Side-chain changes in a nanobody designed against a Tolumonas arsenate reductase family protein

The target was a Tolumonas protein of the arsenate reductase family, or possibly one domain of it.

Target sequence: MAVTIYGIKTCDSVKKAQNWLKQNNIAFELIDFKQTPPDEAQISQWCQSAGWEKLLNKQSKTFRELPPEQKVVHDEEQAIALMHQFPLLIKRPVLVSEENIMIGFSESAYNSLIN

Starting nanobody, numbered sequentially rather than by an antibody scheme: DVQLVESGGGLVQAGGSLRLSCAASGFKDSSYNMYWGRQAPGKGREWVSGIGEDGRTMAYASSVKGRFTISRDNAKNTLYLQMNNLKPEDTALYYCVKADPEPTDDPDVVVYKLYWGQGTQVTVSS

Folding the sequences together gives this model.
Amino acid sequence: MAVTIYGIKTCDSVKKAQNWLKQNNIAFELIDFKQTPPDEAQISQWCQSAGWEKLLNKQSKTFRELPPEQKVVHDEEQAIALMHQFPLLIKRPVLVSEENIMIGFSESAYNSLIN
Amino acid sequence: DVQLVESGGGLVQAGGSLRLSCAASGFKDSSYNMYWGRQAPGKGREWVSGIGEDGRTMAYASSVKGRFTISRDNAKNTLYLQMNNLKPEDTALYYCVKADPEPTDDPDVVVYKLYWGQGTQVTVSS
């Protein structure tokens, strides 16, 4: 099973996801948004799978600190552009495999990867 | 029960056009998160194009932008890919993918299961 985890290396949920994968002997690659920010095509793919409202983290410090005019997001195109400009607005972790896309971490949701 | 059936592939000369279709059936959710991918011989899978639920947000891989046009017909549950000015490097197995939401016990965690079609072969000769 080939697994990629996207997120911020220091984020607690990303650390928990990585630890869960290690404990279950699942090989994975971590892609850190700060070092390797996603391009618009990657963000579009996630939005088209999960919906932009599920991917955009309006509760983040980065979102709260935006100028007021950038906080008004009406559609997918605006959301993609905003997340491309500010990758820290993307909810994490994002787990991608051939069989699943998962946004956020919970042990019960991740346990479904091994049946 | 869940099915994704691609069609419209074939052999075409460089500079030619093809229109692919992907019919989806058996899904519980009427919302429609689908996209096209392809796999060339000896290469990994490549995301090609997707279209948002509103039918207005289209995205394309840089290798096909300006030549391919994605569209869908929600009444028929069908995704289309119009491929123009085809090149030999476009030769690949083309497949559609549907992301279907799965229930979770945590409302802040979202899981989508990916369903893959079997694909339709596109071969572009020089």

All structures and binding changes described here were predicted by computation, and none was observed experimentally.

The first variant combined I51L, A99N and L114R. The nanobody's Ile51 had grazed the target's Gln48, and its Ala99 had rested against Ser49. Leu114, in CDR3, had lain along the target's Glu99, Asn100 and Ile101, with a backbone hydrogen bond to Glu99. Predicted affinity was about unchanged, so the starting design was kept. Asn99 hydrogen-bonded to the target's Ser49, and Arg114 to the backbone of Ser97. Such bonds replace bonds to water, which may explain the lack of net gain.

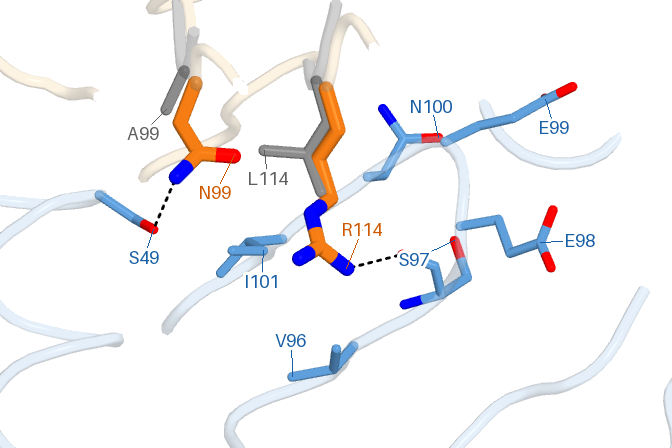
L114R and A99N near target Ser49 and Ser97 to Ile101, with old side chains gray, new ones orange and target residues blue. Throughout, dashed lines are the polar contacts of just the one model drawn; the text goes by what most predictions agree on, which may be fewer bonds.

V111A shortened a CDR3 side chain that had leaned on the target's Met102. The calculation neither favored nor disfavored it, and it was not retained. Alanine still reached Met102, and the nanobody's Glu102 and Val109 gained contacts with the target's Leu113 and Ala109, perhaps offsetting the lost bulk.

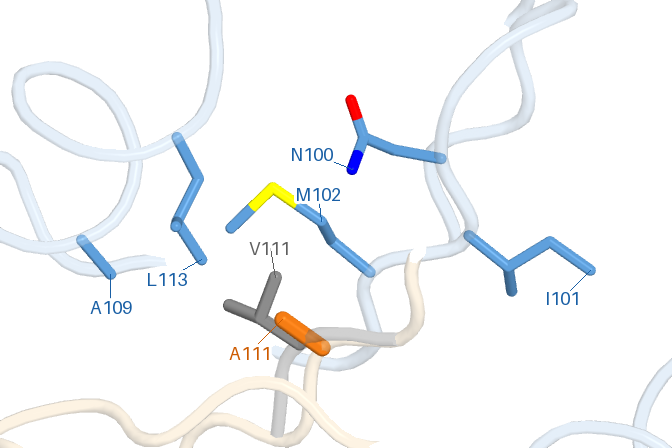
V111A beside target Met102, Ala109 and Leu113.

Next came V110W. Val110 had touched the target's Lys54 while its backbone hydrogen-bonded to that of Ile103. The modelled interaction stayed about as strong, and valine remained. Tryptophan kept the backbone bond and spread across Lys54, Lys91 and Ile103, while the nanobody's Tyr112 lost touch with Ser49. There was evidently room for a large ring, but little reward for it.

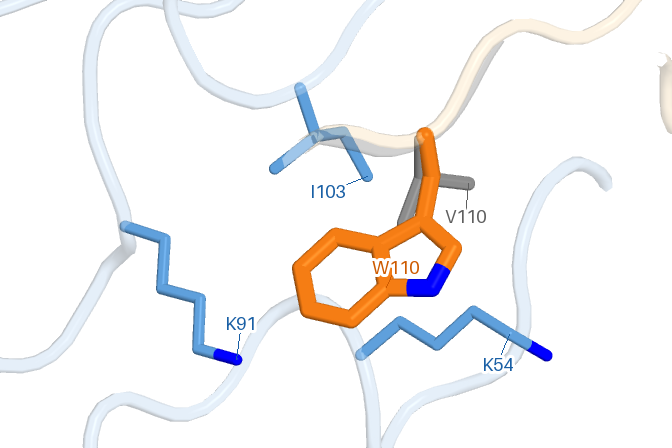
V110W with target Lys54, Lys91 and Ile103.

D108W replaced a CDR3 aspartate that had only brushed the target's Ile103. This variant was expected to bind about as well as the start and was set aside. The ring found the target's Gln59, a contact probably too peripheral to matter.

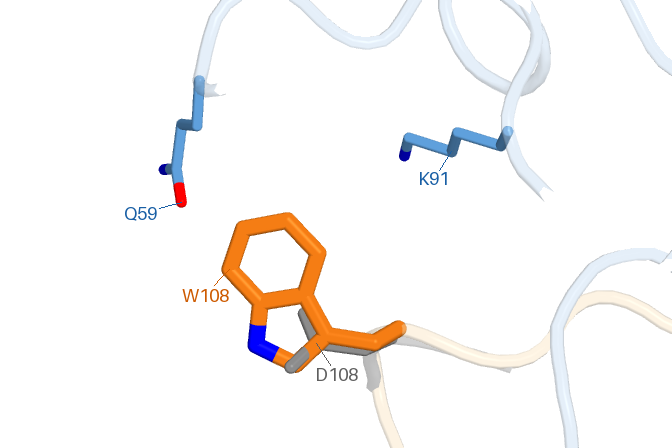
D108W near target Gln59 and Lys91.

In CDR1, Y35S removed a ring that had made slight contact with Gln45 and Ser49 on a target helix. Predicted affinity held level, and the change was dropped. Serine made no lasting contact, and a backbone bond to the target's Gln48 shifted from the nanobody's Gly50 to Ile51. The tyrosine apparently contributed little at this stage.

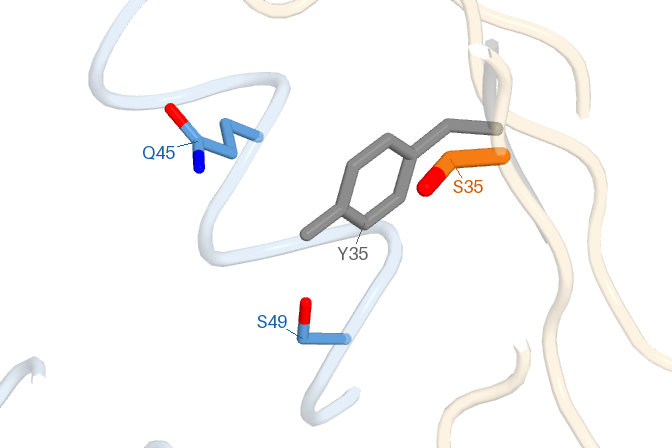
Y35S opposite target Gln45 and Ser49.

Y35W enlarged the same lightly engaged residue. The calculation was again indifferent, so Tyr35 stayed. Tryptophan pressed against the target's Ser49 and Ile101, but the nanobody's Tyr112 lost its hydrogen bond to the backbone of Ala50, and the two effects may have cancelled.

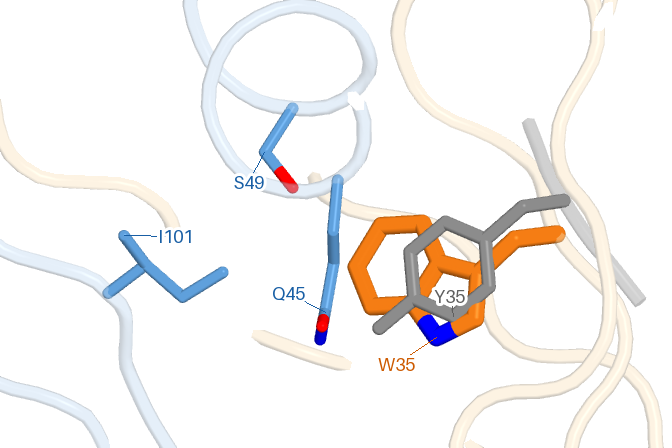
Y35W with target Gln45, Ser49 and Ile101.

G52K added a long, positive side chain in CDR2, where glycine had scarcely reached the target's Gln48 and Glu76. It was predicted neither to boost nor to diminish binding and was not adopted. Lys52 formed a salt bridge with Glu76 and a hydrogen bond to the backbone of Cys47. The nanobody's Asn33 and Tyr35 also gained bonds, while Thr57 left Glu76 and Tyr112 lost its Ala50 bond. Contacts seem to have been traded more than added.

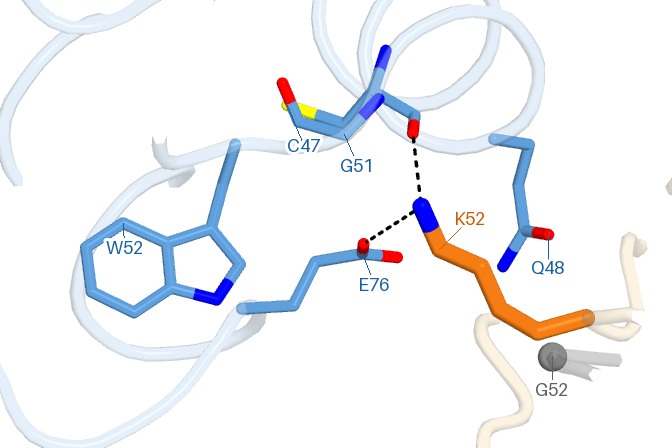
G52K near target Cys47, Gln48 and Glu76, with the old binder overlaid on the new pose.

G50S, D105S and L114F were then made together. The backbone of the nanobody's Gly50 had bonded to the target's Gln48, Asp105 had bonded to Ser108, and Leu114 had covered Glu99 to Ile101. The modelled interaction got weaker, and all three were discarded. Each new residue kept its predecessor's partners, although Tyr112 lost its Ala50 bond. That bond had also gone in neutral variants, so the contacts did not explain the decline, and no single change could be blamed.

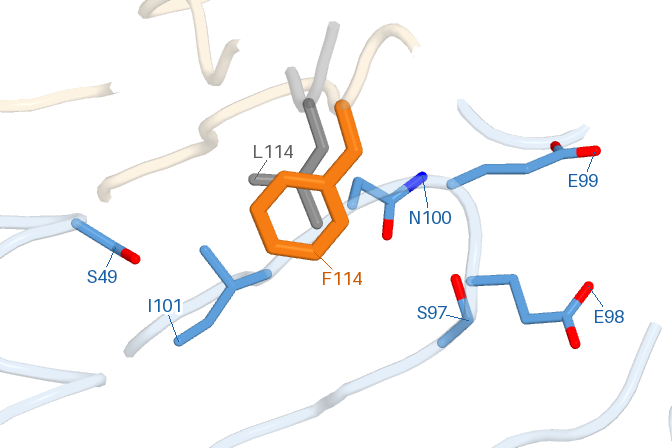
L114F beside target Ser49 and Ser97 to Ile101.

V110N put a polar side chain in place of the valine next to the target's Lys54. Predicted affinity hardly moved, and the start remained the best design so far. Asparagine preserved both the Lys54 contact and the backbone bond to Ile103, suggesting that the main chain mattered more here than a hydrophobic side chain.

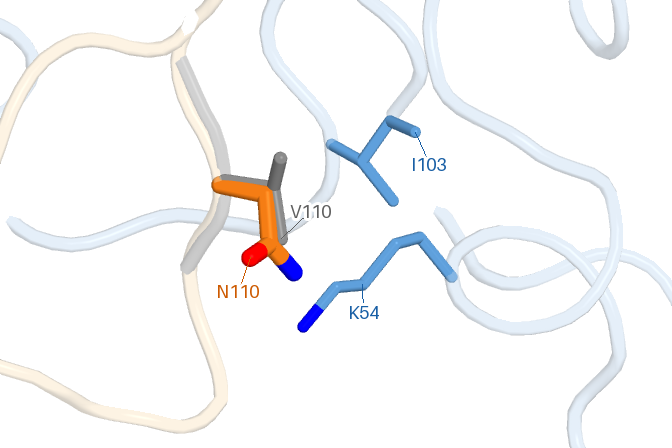
V110N with target Lys54 and Ile103.

The next variant carried G52A, D105N and L114Y. Gly52 had been at the fringe of the target's Gln48 and Glu76, Asp105 bonded to Ser108, and Leu114 against Glu99 to Ile101. It was expected to be neither a stronger nor a weaker binder and was not kept. Tyr114 added a hydrogen bond to the target's Ser49 and the Ala52 backbone bonded to Gln48, but Asn105 and Gly50 lost the bonds made at their positions. Gains and losses plausibly balanced.

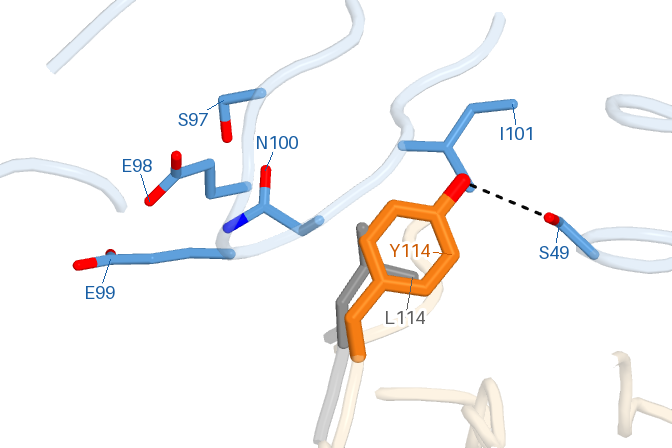
L114Y with target Ser49 and Glu99 to Ile101.

I51D, T57V and V111F altered residues that had, respectively, skimmed the target's Gln48, touched Glu76 and leaned on Met102. The calculation showed no preference, so none was carried forward. Asp51 bonded to Gln48 through its backbone, Val57 kept the Glu76 contact, and Phe111 covered Asn100 as well as Met102. Position 111 appeared to have space for an aromatic ring.

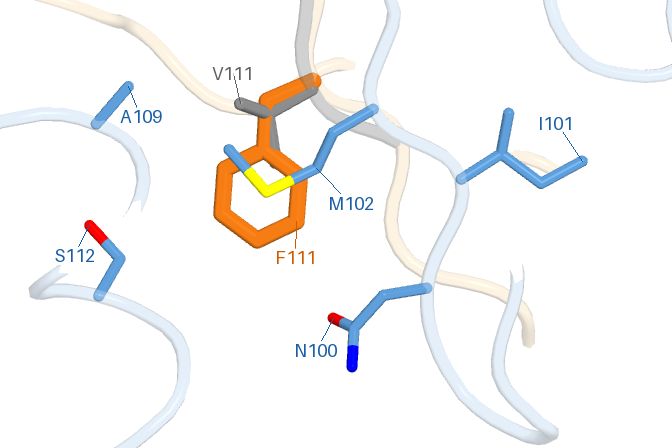
V111F near target Asn100, Met102 and Ala109.

L114K, made alone, put a positive charge on the residue lying along the target's Glu99, Asn100 and Ile101. The modelled interaction was essentially as before, and leucine stayed. Like arginine earlier, lysine bonded to the backbone of Ser97 and formed no salt bridge with the nearby glutamates. It also gave up the Ile101 contact, possibly cancelling what the new bond offered.

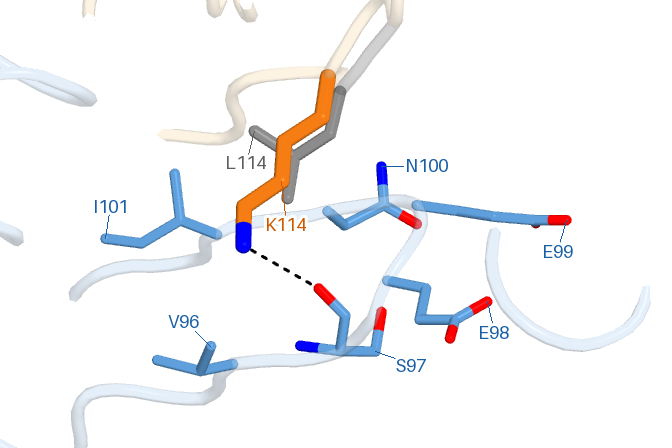
L114K alongside target Ser97 to Ile101.

Y35D, I51V and V111I followed as a set. Tyr35 and Ile51 had been in marginal contact with the target helix bearing Gln45, Gln48 and Ser49, and Val111 had met Met102. Predicted affinity decreased, and the set was rejected. Val51 gained a backbone bond to Gln48 and Ile111 reached the target's Ala109, whereas Asp35 only skirted Gln48 and Ser49. Since serine and tryptophan had been tolerated at position 35, an unpaired negative charge was a possible cause, though it was never tested alone.

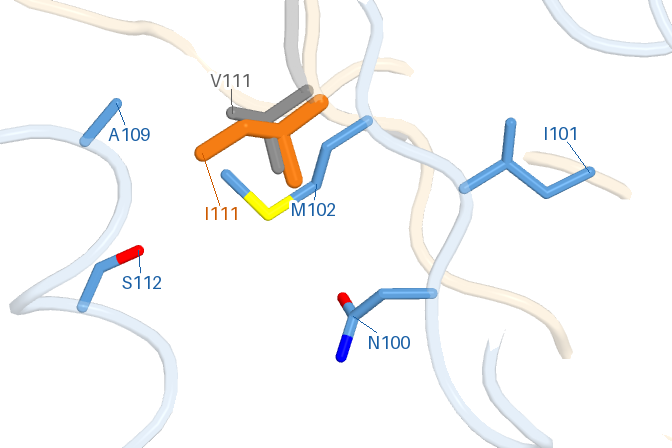
V111I with target Met102 and Ala109.

V110L lengthened the residue that touched the target's Lys54 and paired with the Ile103 backbone. The calculation rated it about equal to the start, and it was not retained. Leucine kept both interactions and added a side-chain contact with Ile103. With tryptophan, asparagine and leucine all neutral, this position seemed to contribute mainly through its backbone.

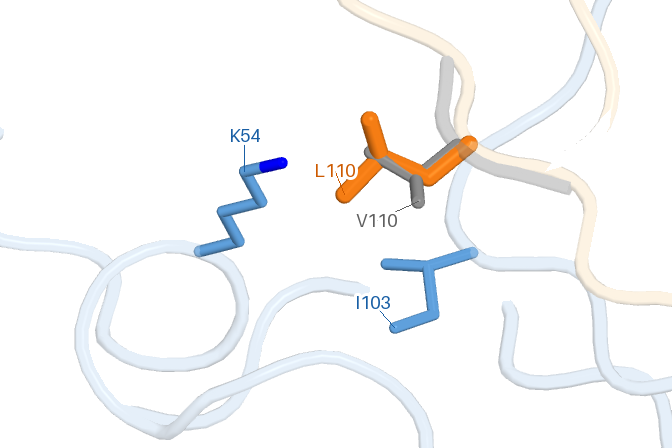
V110L with target Lys54 and Ile103.

Three CDR3 changes came next: V111H, K113R and L114F. Val111 had rested on the target's Met102, Lys113 had just reached Glu99 and Asn100, and Leu114 had lain along Glu99 to Ile101. This variant was expected to be a stronger binder and became the best design so far. His111 kept the Met102 contact and hydrogen-bonded to Asn100, Phe114 extended to Ser49, and Arg113 remained peripheral. A ring that can both stack against a surface and form a hydrogen bond plausibly suits the mixed Asn100 and Met102 patch. Credit could not be assigned to one change, however, and L114F had also appeared in a disfavored variant.

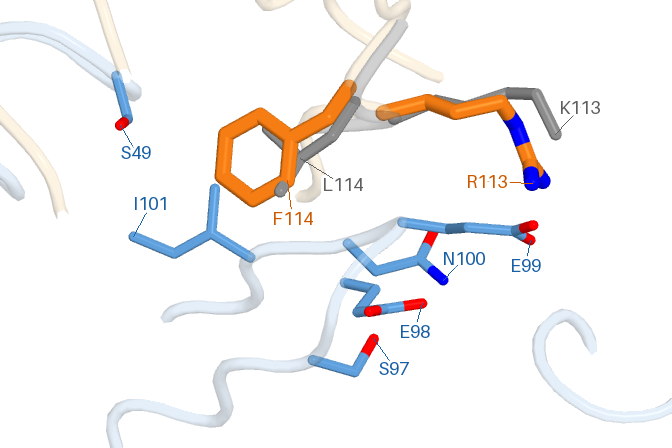
L114F and K113R near target Ser49 and Ser97 to Ile101.

On this new background, A59L enlarged a CDR2 residue that had hardly reached the target's Ser44 and Gln48. Predicted affinity increased, and the change was carried forward. Leucine settled against Gln48 and Glu76, the nanobody's Trp47 gained contacts with Ser44 and Gln48, and Tyr35 hydrogen-bonded to Gln45. The larger side chain probably filled a gap between two target helices, covering the nonpolar stems of their polar residues.

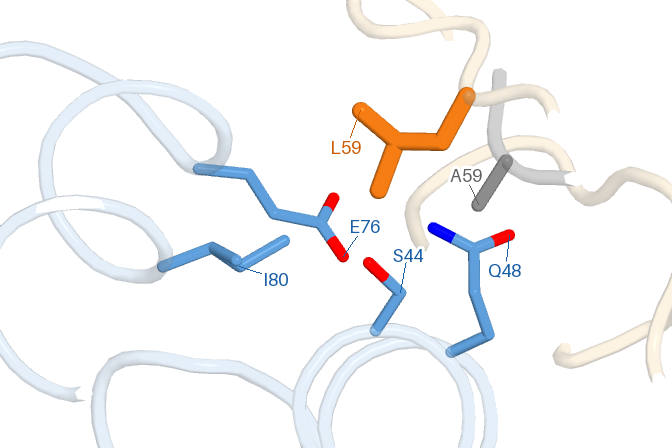
A59L among target Ser44, Gln48, Glu76 and Ile80.

Y35L, G50S and V109Q were then introduced together. The nanobody's Tyr35 had been bonded to the target's Gln45, Gly50 had lightly touched Gln48, and Val109 had lain on Gly104, Phe105 and Ala109. The modelled interaction got much weaker, and all three were discarded. No reliable bound structure was obtained, so contacts could not identify the cause. Leucine cannot make the tyrosine's hydrogen bond, glutamine may suit the nonpolar Phe105 patch poorly, and G50S had featured in an earlier decline. Any of these might have contributed.

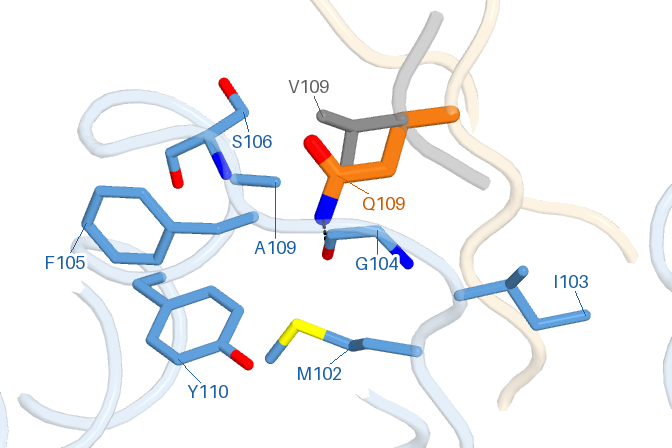
V109Q near target Gly104, Phe105 and Ala109.

Y112R changed a CDR3 residue that had rested on the target's Ser49 and Ala50, hydrogen-bonded to Lys54 and paired with the Ile101 backbone. It was predicted to boost binding and was kept. Arginine preserved the backbone pairing, lay against Ala50 and Ile101, and restored a hydrogen bond to the Ala50 backbone. Its long stem and hydrogen-bonding tip apparently fitted well enough to outweigh both the nearby positive charge of Lys54 and a lost bond between the nanobody's Asn33 and the Ser49 backbone.

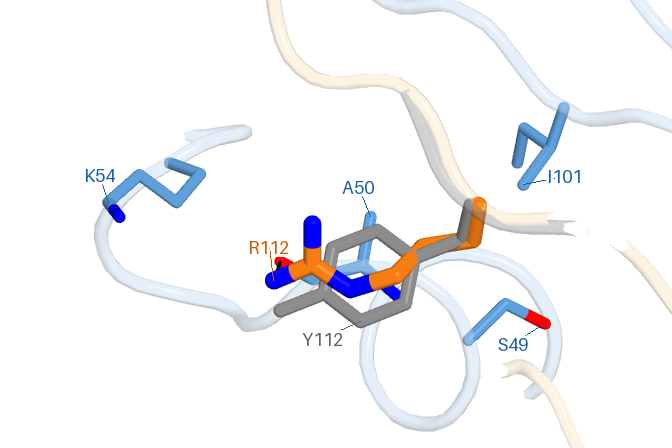
Y112R with target Ser49, Ala50, Lys54 and Ile101.

The best design overall carried A59L, V111H, Y112R, K113R and L114F. It was expected to be a much stronger binder than the start, and its interface was modelled with confidence.

Final nanobody: DVQLVESGGGLVQAGGSLRLSCAASGFKDSSYNMYWGRQAPGKGREWVSGIGEDGRTMLYASSVKGRFTISRDNAKNTLYLQMNNLKPEDTALYYCVKADPEPTDDPDVVHRRFYWGQGTQVTVSS

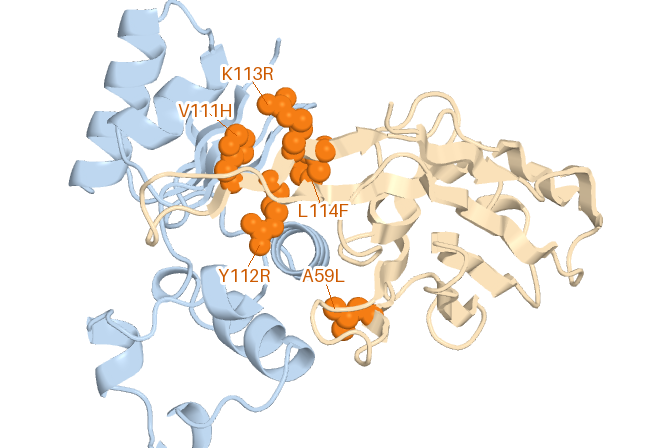
The final complex, with the target pale blue, the nanobody pale orange and the changed side chains as orange spheres.

For this target, the predictions favor a CDR3 that runs alongside the target's Glu99 to Ile103, with backbone hydrogen bonds from nanobody positions 110, 112 and 114. Position 110 accepts varied side chains, while arginine is preferred to tyrosine at 112, where it reaches the Ala50 backbone. Histidine at 111, facing Asn100 and Met102, is favored in combination with Arg113 and Phe114. The best model also keeps a small nonpolar Val109 against Phe105, Asp105 bonded to Ser108, and the framework residues Arg45 and Trp116 on the target's Glu98.

Against the target's helices, the calculation favors leucine over alanine at nanobody position 59, which in the final model contacts Gln48, Glu76, Glu77 and Ile80. Trp47 covers the neighboring helix surface, Tyr35 bonds to Gln45, and the Gly50 backbone bonds to Gln48. Serine at 50, aspartate or leucine at 35, and glutamine at 109 are best avoided, although each was disfavored only alongside other changes. Extra bulk at 108 or 110, or a lysine at 52 or 114, brings new contacts but no predicted gain.